# Substitutions in a minibinder against a Verrucomicrobiota NUDIX protein

The target was a NUDIX domain-containing protein from Verrucomicrobiota.

Target sequence: MAESPFKFCSNCGGNDWIARSVREFQCGPCGHRHFITSIPAAVALVLDAEDRLLVIRRGHEPGLGRLGLPGGVIEPEETAEMAAARETQEEVGIDLPASAFTYLASLNNRYLFQGYEWPTIDLCYVARVPDFSRVVIQPSEVMETLVCALEDVPLEEFAFKSNAEAIRRLRARQTSVRAL

Starting binder sequence: GESLDDVIKRVTRRIEKLPNAEEVLGFQALLLKRANEKGLSDEEKKERLEYLLSRSESYNAFFKR

Backbone model:
């Protein structure tokens, strides 16, 4: 029997829960139905002409000072590619159309942040630029950028395991493509 | 501690700063209406308001900017 992840019902303040499924909890007192859904996020793996990856140092919690990739929650009415493009422009100043982003992987995560666990589905995309000379960081979100040969990226320094796994997936894809 | 009215004012001010403030204010209004109908104490109402606020702030700090 699944335990409710909700402490209090947002509709009535009740705290007695009926588990209807692994993703649905109904408030006993008022009958309001509450759902757990993985929150969709886009992640951008941006490569230069030498296949070096643009990596950020996070400028905010969670994971302040640890490594990350451009990305964020997909907004209503956005595709994942649109979100990848928007977040890349906002965080590191790289202007690319959504069509420049190609699918790499979908990776799930659970994040504990300020006492709450947030399930996500990270939709990871690759884009290419000639170089990183036009990078302009948003200091409230990004402390610095690093440009790393793909094989040299220090995966253990990343705030999110999904980012590290996305990089592993990109490494593997590059090897497979070349083997033919 | 804080009176219920003081908590409501503080919670409302912080919710108004959230990207999804309109949605969360709607939840706050319904929560208070239903808590009153069910006879929850002022302490119980304060606890629900703090939970609504802290959960909404965590969500927005993590997923919305």
């Amino acid at each position: 029997m699944a335990e409710s992840p909700f402490k209090f019902c947002s509709n009535c303040g009740g705290n007695d829960w009926i588990a209807r499924s692994v993703r649905e909890f109904q408030c006993g007192p008022c009958g309001h139905r509450h759902f757990i859904t993985s929150i969709p996020a886009a992640v951008a793996l941006v490569l230069d002409a030498e296949d070096r990856l643009l990596v950020i140092r996070r400028g905010h919690e969670p994971g302040l000072g640890r490594l990350g990739l451009p990305g964020g929650v997909i907004e209503p009415e956005e595709t994942a590619e649109m979100a990848a493009a928007r977040e890349t422009q906002e965080e590191v100043g790289i202007d690319l159309p959504a069509s420049a982003f190609t699918y790499l992987a979908s990776l799930n995560n659970r994040y504990l942040f300020q006492g709450y666990e947030w399930p996500t589905i990270d939709l990871c995309y690759v884009a290419r630029v000639p170089d990183f000379s036009r990078v302009v960081i948003q200091p409230s979100e990004v402390m610095e950028t690093l440009v790393c040969a793909l094989e040299d990226v220090p995966l253990e320094e990343f705030a999110f395991k999904s980012n590290a796994e996305a990089i592993r997936r990109l490494r593997a894809r590059q090897t497979s493509v070349r083997a033919l | 501690g804080e009176s219920l009215d003081d908590v409501i004012k503080r919670v409302t001010r912080r919710i108004e700063k959230l990207p999804n403030a309109e949605e969360v204010l709607g939840f706050q209004a319904l929560l208070l209406k239903r808590a009153n109908e069910k006879g929850l104490s002022d302490e119980e109402k304060k606890e629900r308001l703090e939970y609504l606020l802290s959960r909404s702030e965590s969500y927005n700090a993590f997923f919305k900017r």

All structures and outcomes here were predicted computationally, and none was tested by experiment.

## A61F

The first design put phenylalanine in place of A61, which lay in the binder's third helix against target F113. The calculation strongly disfavored it relative to the starting design. The binder could no longer be placed reliably, perhaps because the ring needed more room than this spot offered.

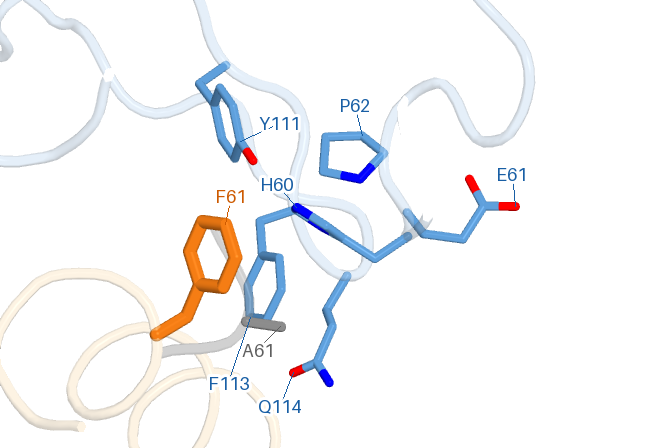
A61F near target Y111, F113 and Q114, with the old side chain gray, the new one orange and target residues blue. Only one of the repeated predictions is pictured each time, with dashes for its possible hydrogen bonds; the text follows the consensus of the predictions, so the two can differ.

## F62I

The neighboring F62, which touched target P62, Y111, F113, W118 and F160, became isoleucine. Predicted affinity was about the same, so the starting design stayed. Isoleucine retained only target Y111 and W118, suggesting that the ring's wider reach added little.

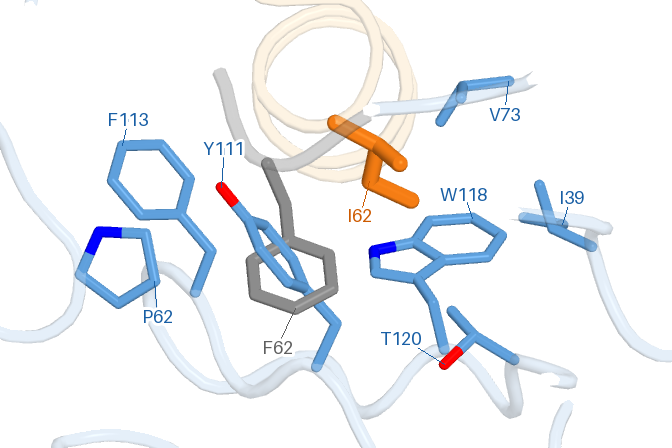
F62I with target residues including P62, Y111, F113 and W118.

## L30R

In helix 2, arginine replaced L30, which only grazed target N11. This was predicted to boost binding and became the best design so far. R30 also just grazed N11, while binder F62 gained target I39 and lost P62 and F113, and binder F63 lost target W118. These contacts did not explain the gain, though arginine may have suited a polar edge better than leucine.

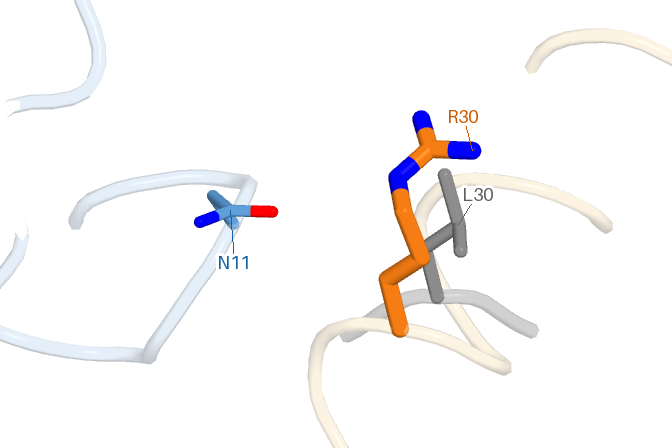
L30R beside target N11.

## L31I and F62V

Two substitutions came together: isoleucine for L31, which rested against target C12, and valine for F62, which by then touched target I39, V73, Y111, W118 and T120. Predicted affinity increased, and both were carried forward. I31 met target S10 and G13, and V62 kept I39, Y111 and W118. Compact, branched side chains may have fitted these surfaces better, but neither substitution could be credited alone.

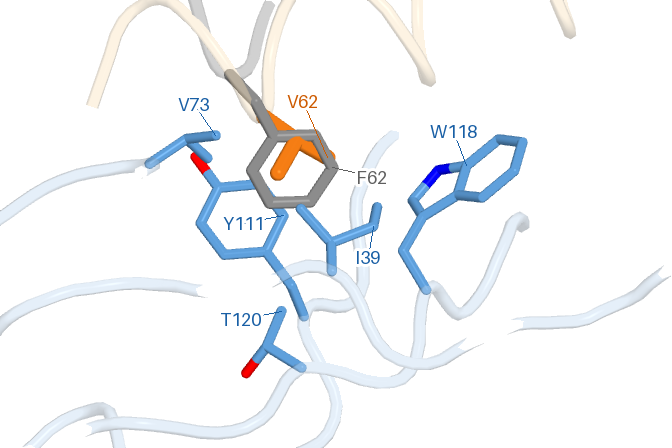
F62V among target I39, V73, Y111, W118 and T120.

## Y51A

Y51 in helix 3 was cut back to alanine. The tyrosine had hydrogen-bonded to the backbone of target K7 and lain against K7, F8 and Y116. Predicted affinity decreased sharply from the best design so far, and no dependable binding arrangement emerged. The ring probably acted as an anchor, bridging the target's N-terminal loop and the strand carrying Y116.

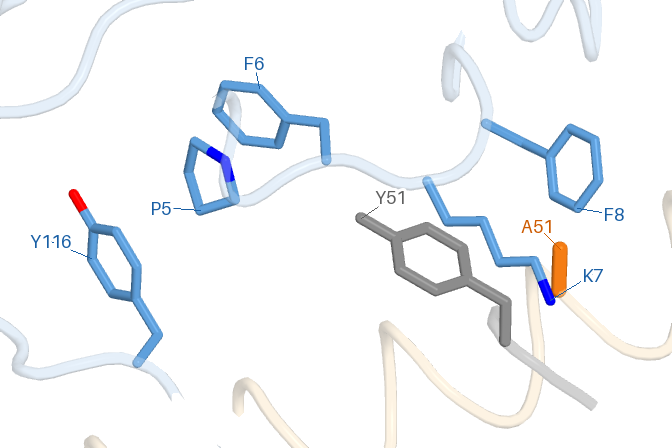
Y51A with target P5, F6, K7, F8 and Y116.

## Y59M

Methionine took the place of Y59, a helix 3 residue touching target I39 and W118. The calculation had no real preference, and tyrosine was retained. M59 reached only W118, so a nonpolar contact with that tryptophan may have been enough here.

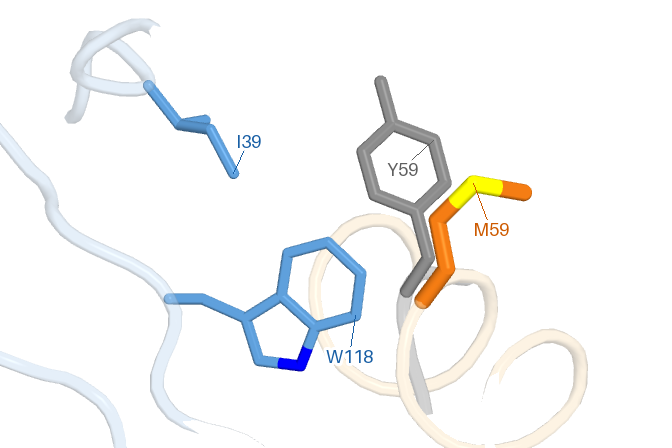
Y59M beside target I39 and W118.

## F63M

At the end of helix 3, F63, then in contact with only target V73, became methionine. The calculation favored this design, making it the best so far. M63 touched both I39 and V73, and binder R65 gained a backbone-to-backbone hydrogen bond with target V73, a hydrogen bond to T120 and a salt bridge with D122. The flexible methionine plausibly let the binder's tail settle against the target's strands.

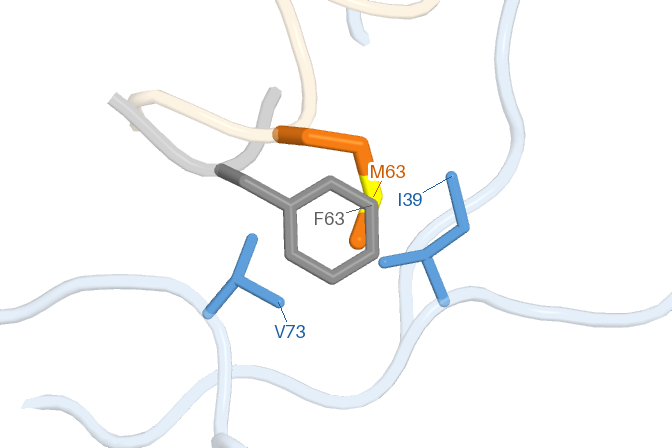
F63M next to target I39 and V73.

## K38M and R48Q

This design combined K38M in helix 2 with R48Q in helix 3. K38 had merely brushed target P29, whereas R48 lay against target F8 and G13 and hydrogen-bonded to the G13 backbone. The pair was predicted to diminish binding greatly, and the binder's placement became uncertain. Losing the more engaged arginine seemed the likelier cause, although the substitutions were not tested separately.

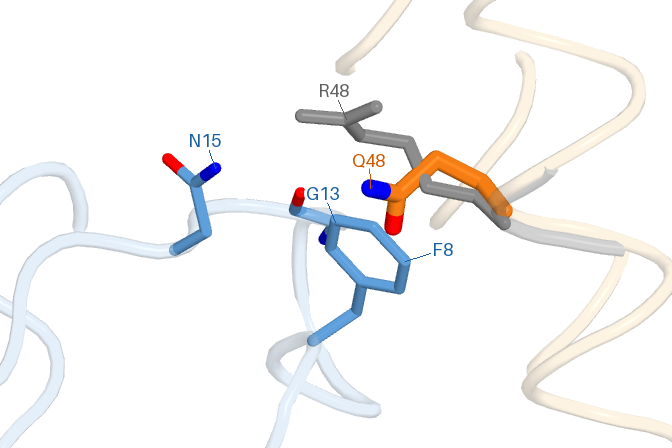
R48Q laid onto the earlier design's pose, with target F8, G13 and N15.

## R55Y and S58I

In the middle of helix 3, R55 became tyrosine and S58 became isoleucine. R55 had touched target F6, Y116 and W118, while S58 nestled against Y116 and W118, hydrogen-bonding to W118 and the F113 backbone. The design was heavily disfavored by the calculation. Y55 kept F6 and W118, and I58 touched F113, Y116 and W118 without the serine's hydrogen bonds. Binder Y51 gained target F6, but binder S54 lost its hydrogen bond to Y116. Replacing a snug polar side chain was probably costly, though either substitution could have contributed.

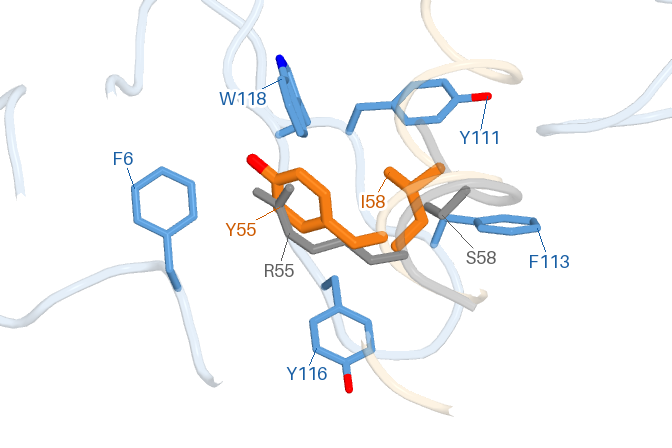
R55Y and S58I among target F6, Y111, F113, Y116 and W118.

## I31W and Y51W

Tryptophan replaced both I31, which touched target S10 and G13, and Y51, which contacted target K7 and F8 and bonded to the K7 backbone. A large decrease in predicted affinity followed. W31 met target F8, C9 and S10 and hydrogen-bonded to the C9 backbone, while W51 spread over F6, K7, F8 and Y116 but lacked the bond to K7. Binder R30 traded target N11 for the S10 backbone. The missing bond or the added bulk may have outweighed the new contacts, with each tryptophan's share unresolved.

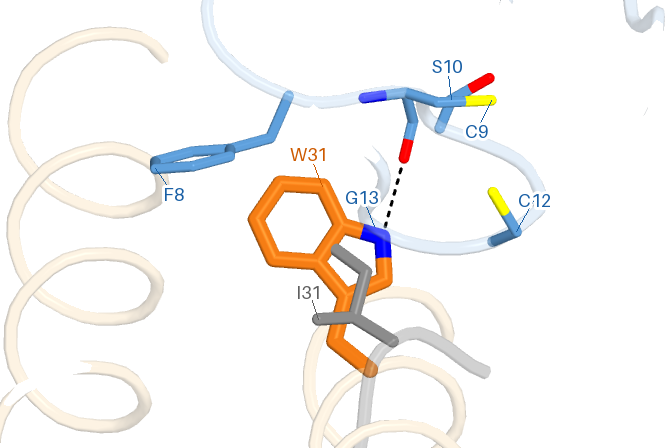
I31W with target F8, C9, S10, C12 and G13.

## F27S

F27 in helix 2, which leaned on target S10, was changed to serine. Predicted affinity increased, giving a new best design so far. Both S27 and binder R30 now hydrogen-bonded to the S10 backbone. This stretch of loop apparently suited polar partners better than an aromatic ring.

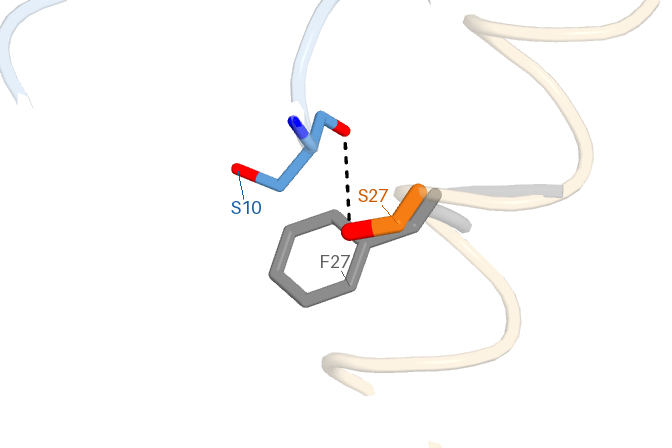
F27S beside target S10.

## R30K

Lysine was tried at R30, which now touched target N11 and hydrogen-bonded to it and to the S10 backbone. Predicted binding was essentially unchanged, and arginine stayed. K30 still touched N11 but made neither bond, suggesting that a long, positively charged side chain mattered more than those particular bonds.

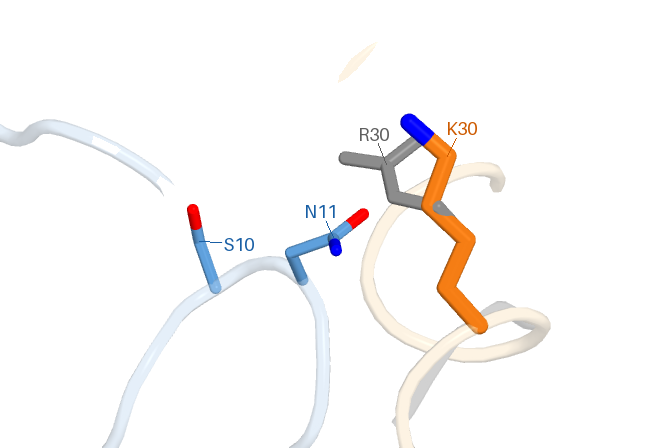
R30K with target S10 and N11.

## S58F

S58, still tucked against target Y116 and W118 and bonded to W118 and the F113 backbone, became phenylalanine. This single substitution was predicted to diminish binding severely. The ring touched target Y111, F113, Y116, E117 and W118, but both hydrogen bonds vanished. Binder R30 and I31 also lost target S10, and binder Y59 lost W118. As with isoleucine, a larger nonpolar group seemed a poor exchange for the hydroxyl, and it may have shifted the binder.

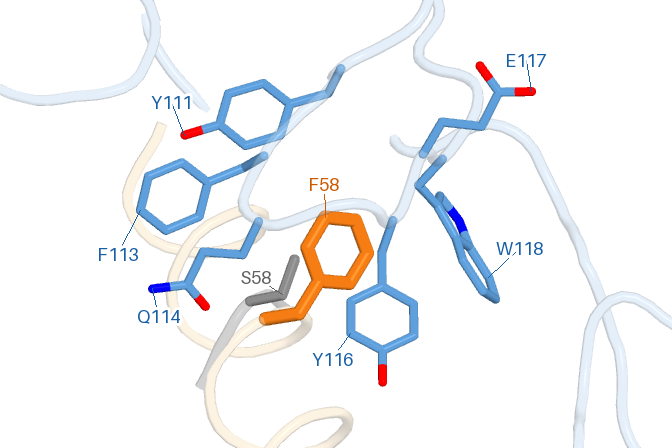
S58F among target Y111, F113, Q114, Y116, E117 and W118.

## E57I

Isoleucine replaced E57, a helix 3 residue in glancing contact with target Q114. Predicted affinity held roughly steady, so glutamate was kept. I57 only skimmed F113 and Q114, consistent with a position at the rim of the interface.

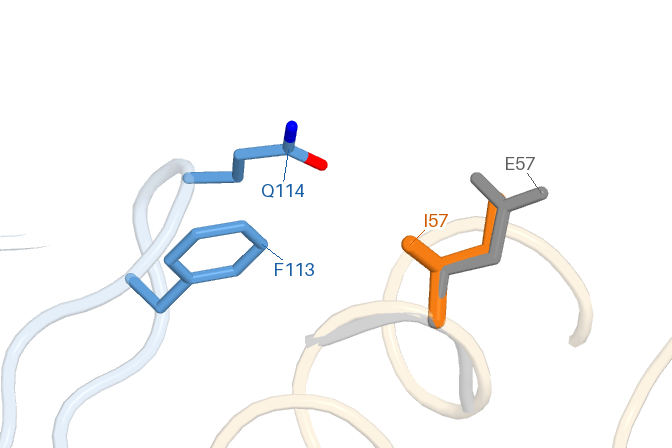
E57I near target F113 and Q114.

## E57N

The same glutamate, lightly touching target Q114, next became asparagine. The calculation disfavored this by a wide margin. N57 had no persistent target contact, binder R30 and I31 lost target S10, and binder Y51 lost target Y116. Local contacts did not explain the result, and charge loss alone seemed unlikely given the tolerated isoleucine. Asparagine's low helix propensity may have unsettled helix 3.

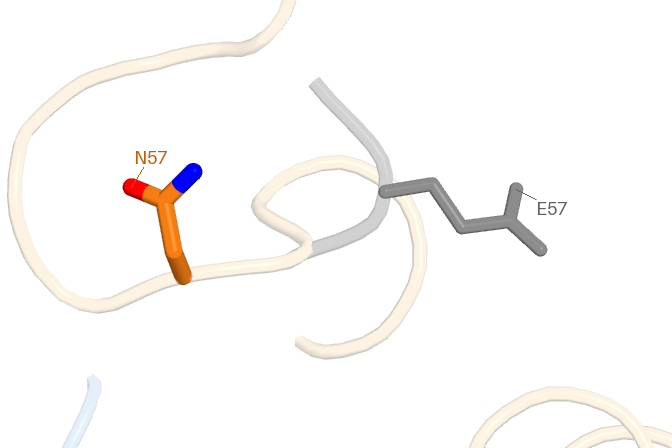
E57N, with the old binder laid onto the new pose and no target residue near enough to draw.

## S54H

Histidine was substituted for S54 in helix 3, which touched and hydrogen-bonded to target Y116. The calculation rated the two designs about equally, and serine remained. H54 kept the contact without the bond, so either that bond contributed little or ring packing made up for it.

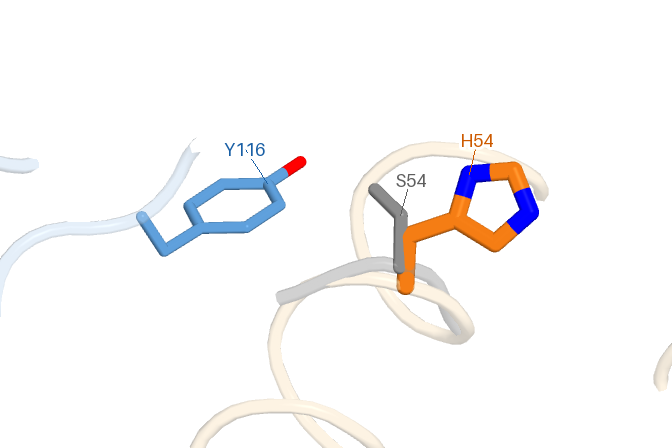
S54H beside target Y116.

## The final design and what the predictions favored

The best design overall carried F27S, L30R, L31I, F62V and F63M. Its interface was confidently modelled, and the calculation strongly favored it over the start.

Final binder sequence: GESLDDVIKRVTRRIEKLPNAEEVLGSQARILKRANEKGLSDEEKKERLEYLLSRSESYNAVMKR

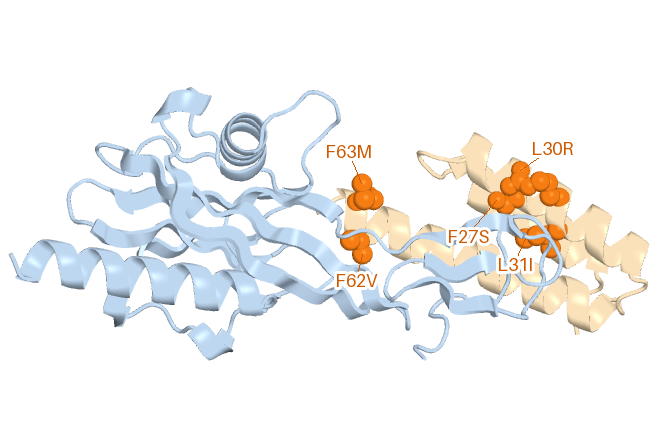
The final complex, with the target pale blue, the binder pale orange and side chains that differ from the start as orange spheres.

The predictions favored a binder whose third helix spanned the target's N-terminal loop and its aromatic strand residues. That helix appeared to depend on tyrosine at 51 for target K7, F8 and Y116, a small hydrogen-bonding serine at 58 for F113 and W118, and a small residue at 61. The arginines at 48 and 55 also looked worth keeping, though each was changed only as part of a pair.

Near target I39, V73 and Y111, the favored designs had modest nonpolar side chains, valine at 62 and methionine at 63, with binder R65 reaching target V73 and D122. Along the target loop from S10 to G13, they had serine at 27, a long basic residue at 30 and isoleucine at 31. Binder positions 54 and 59 tolerated the alternatives tried.

The predictions argued against bulky residues at 58 or 61, alanine at 51, paired tryptophans at 31 and 51, and asparagine at 57. Touching more of this target did not by itself raise predicted affinity.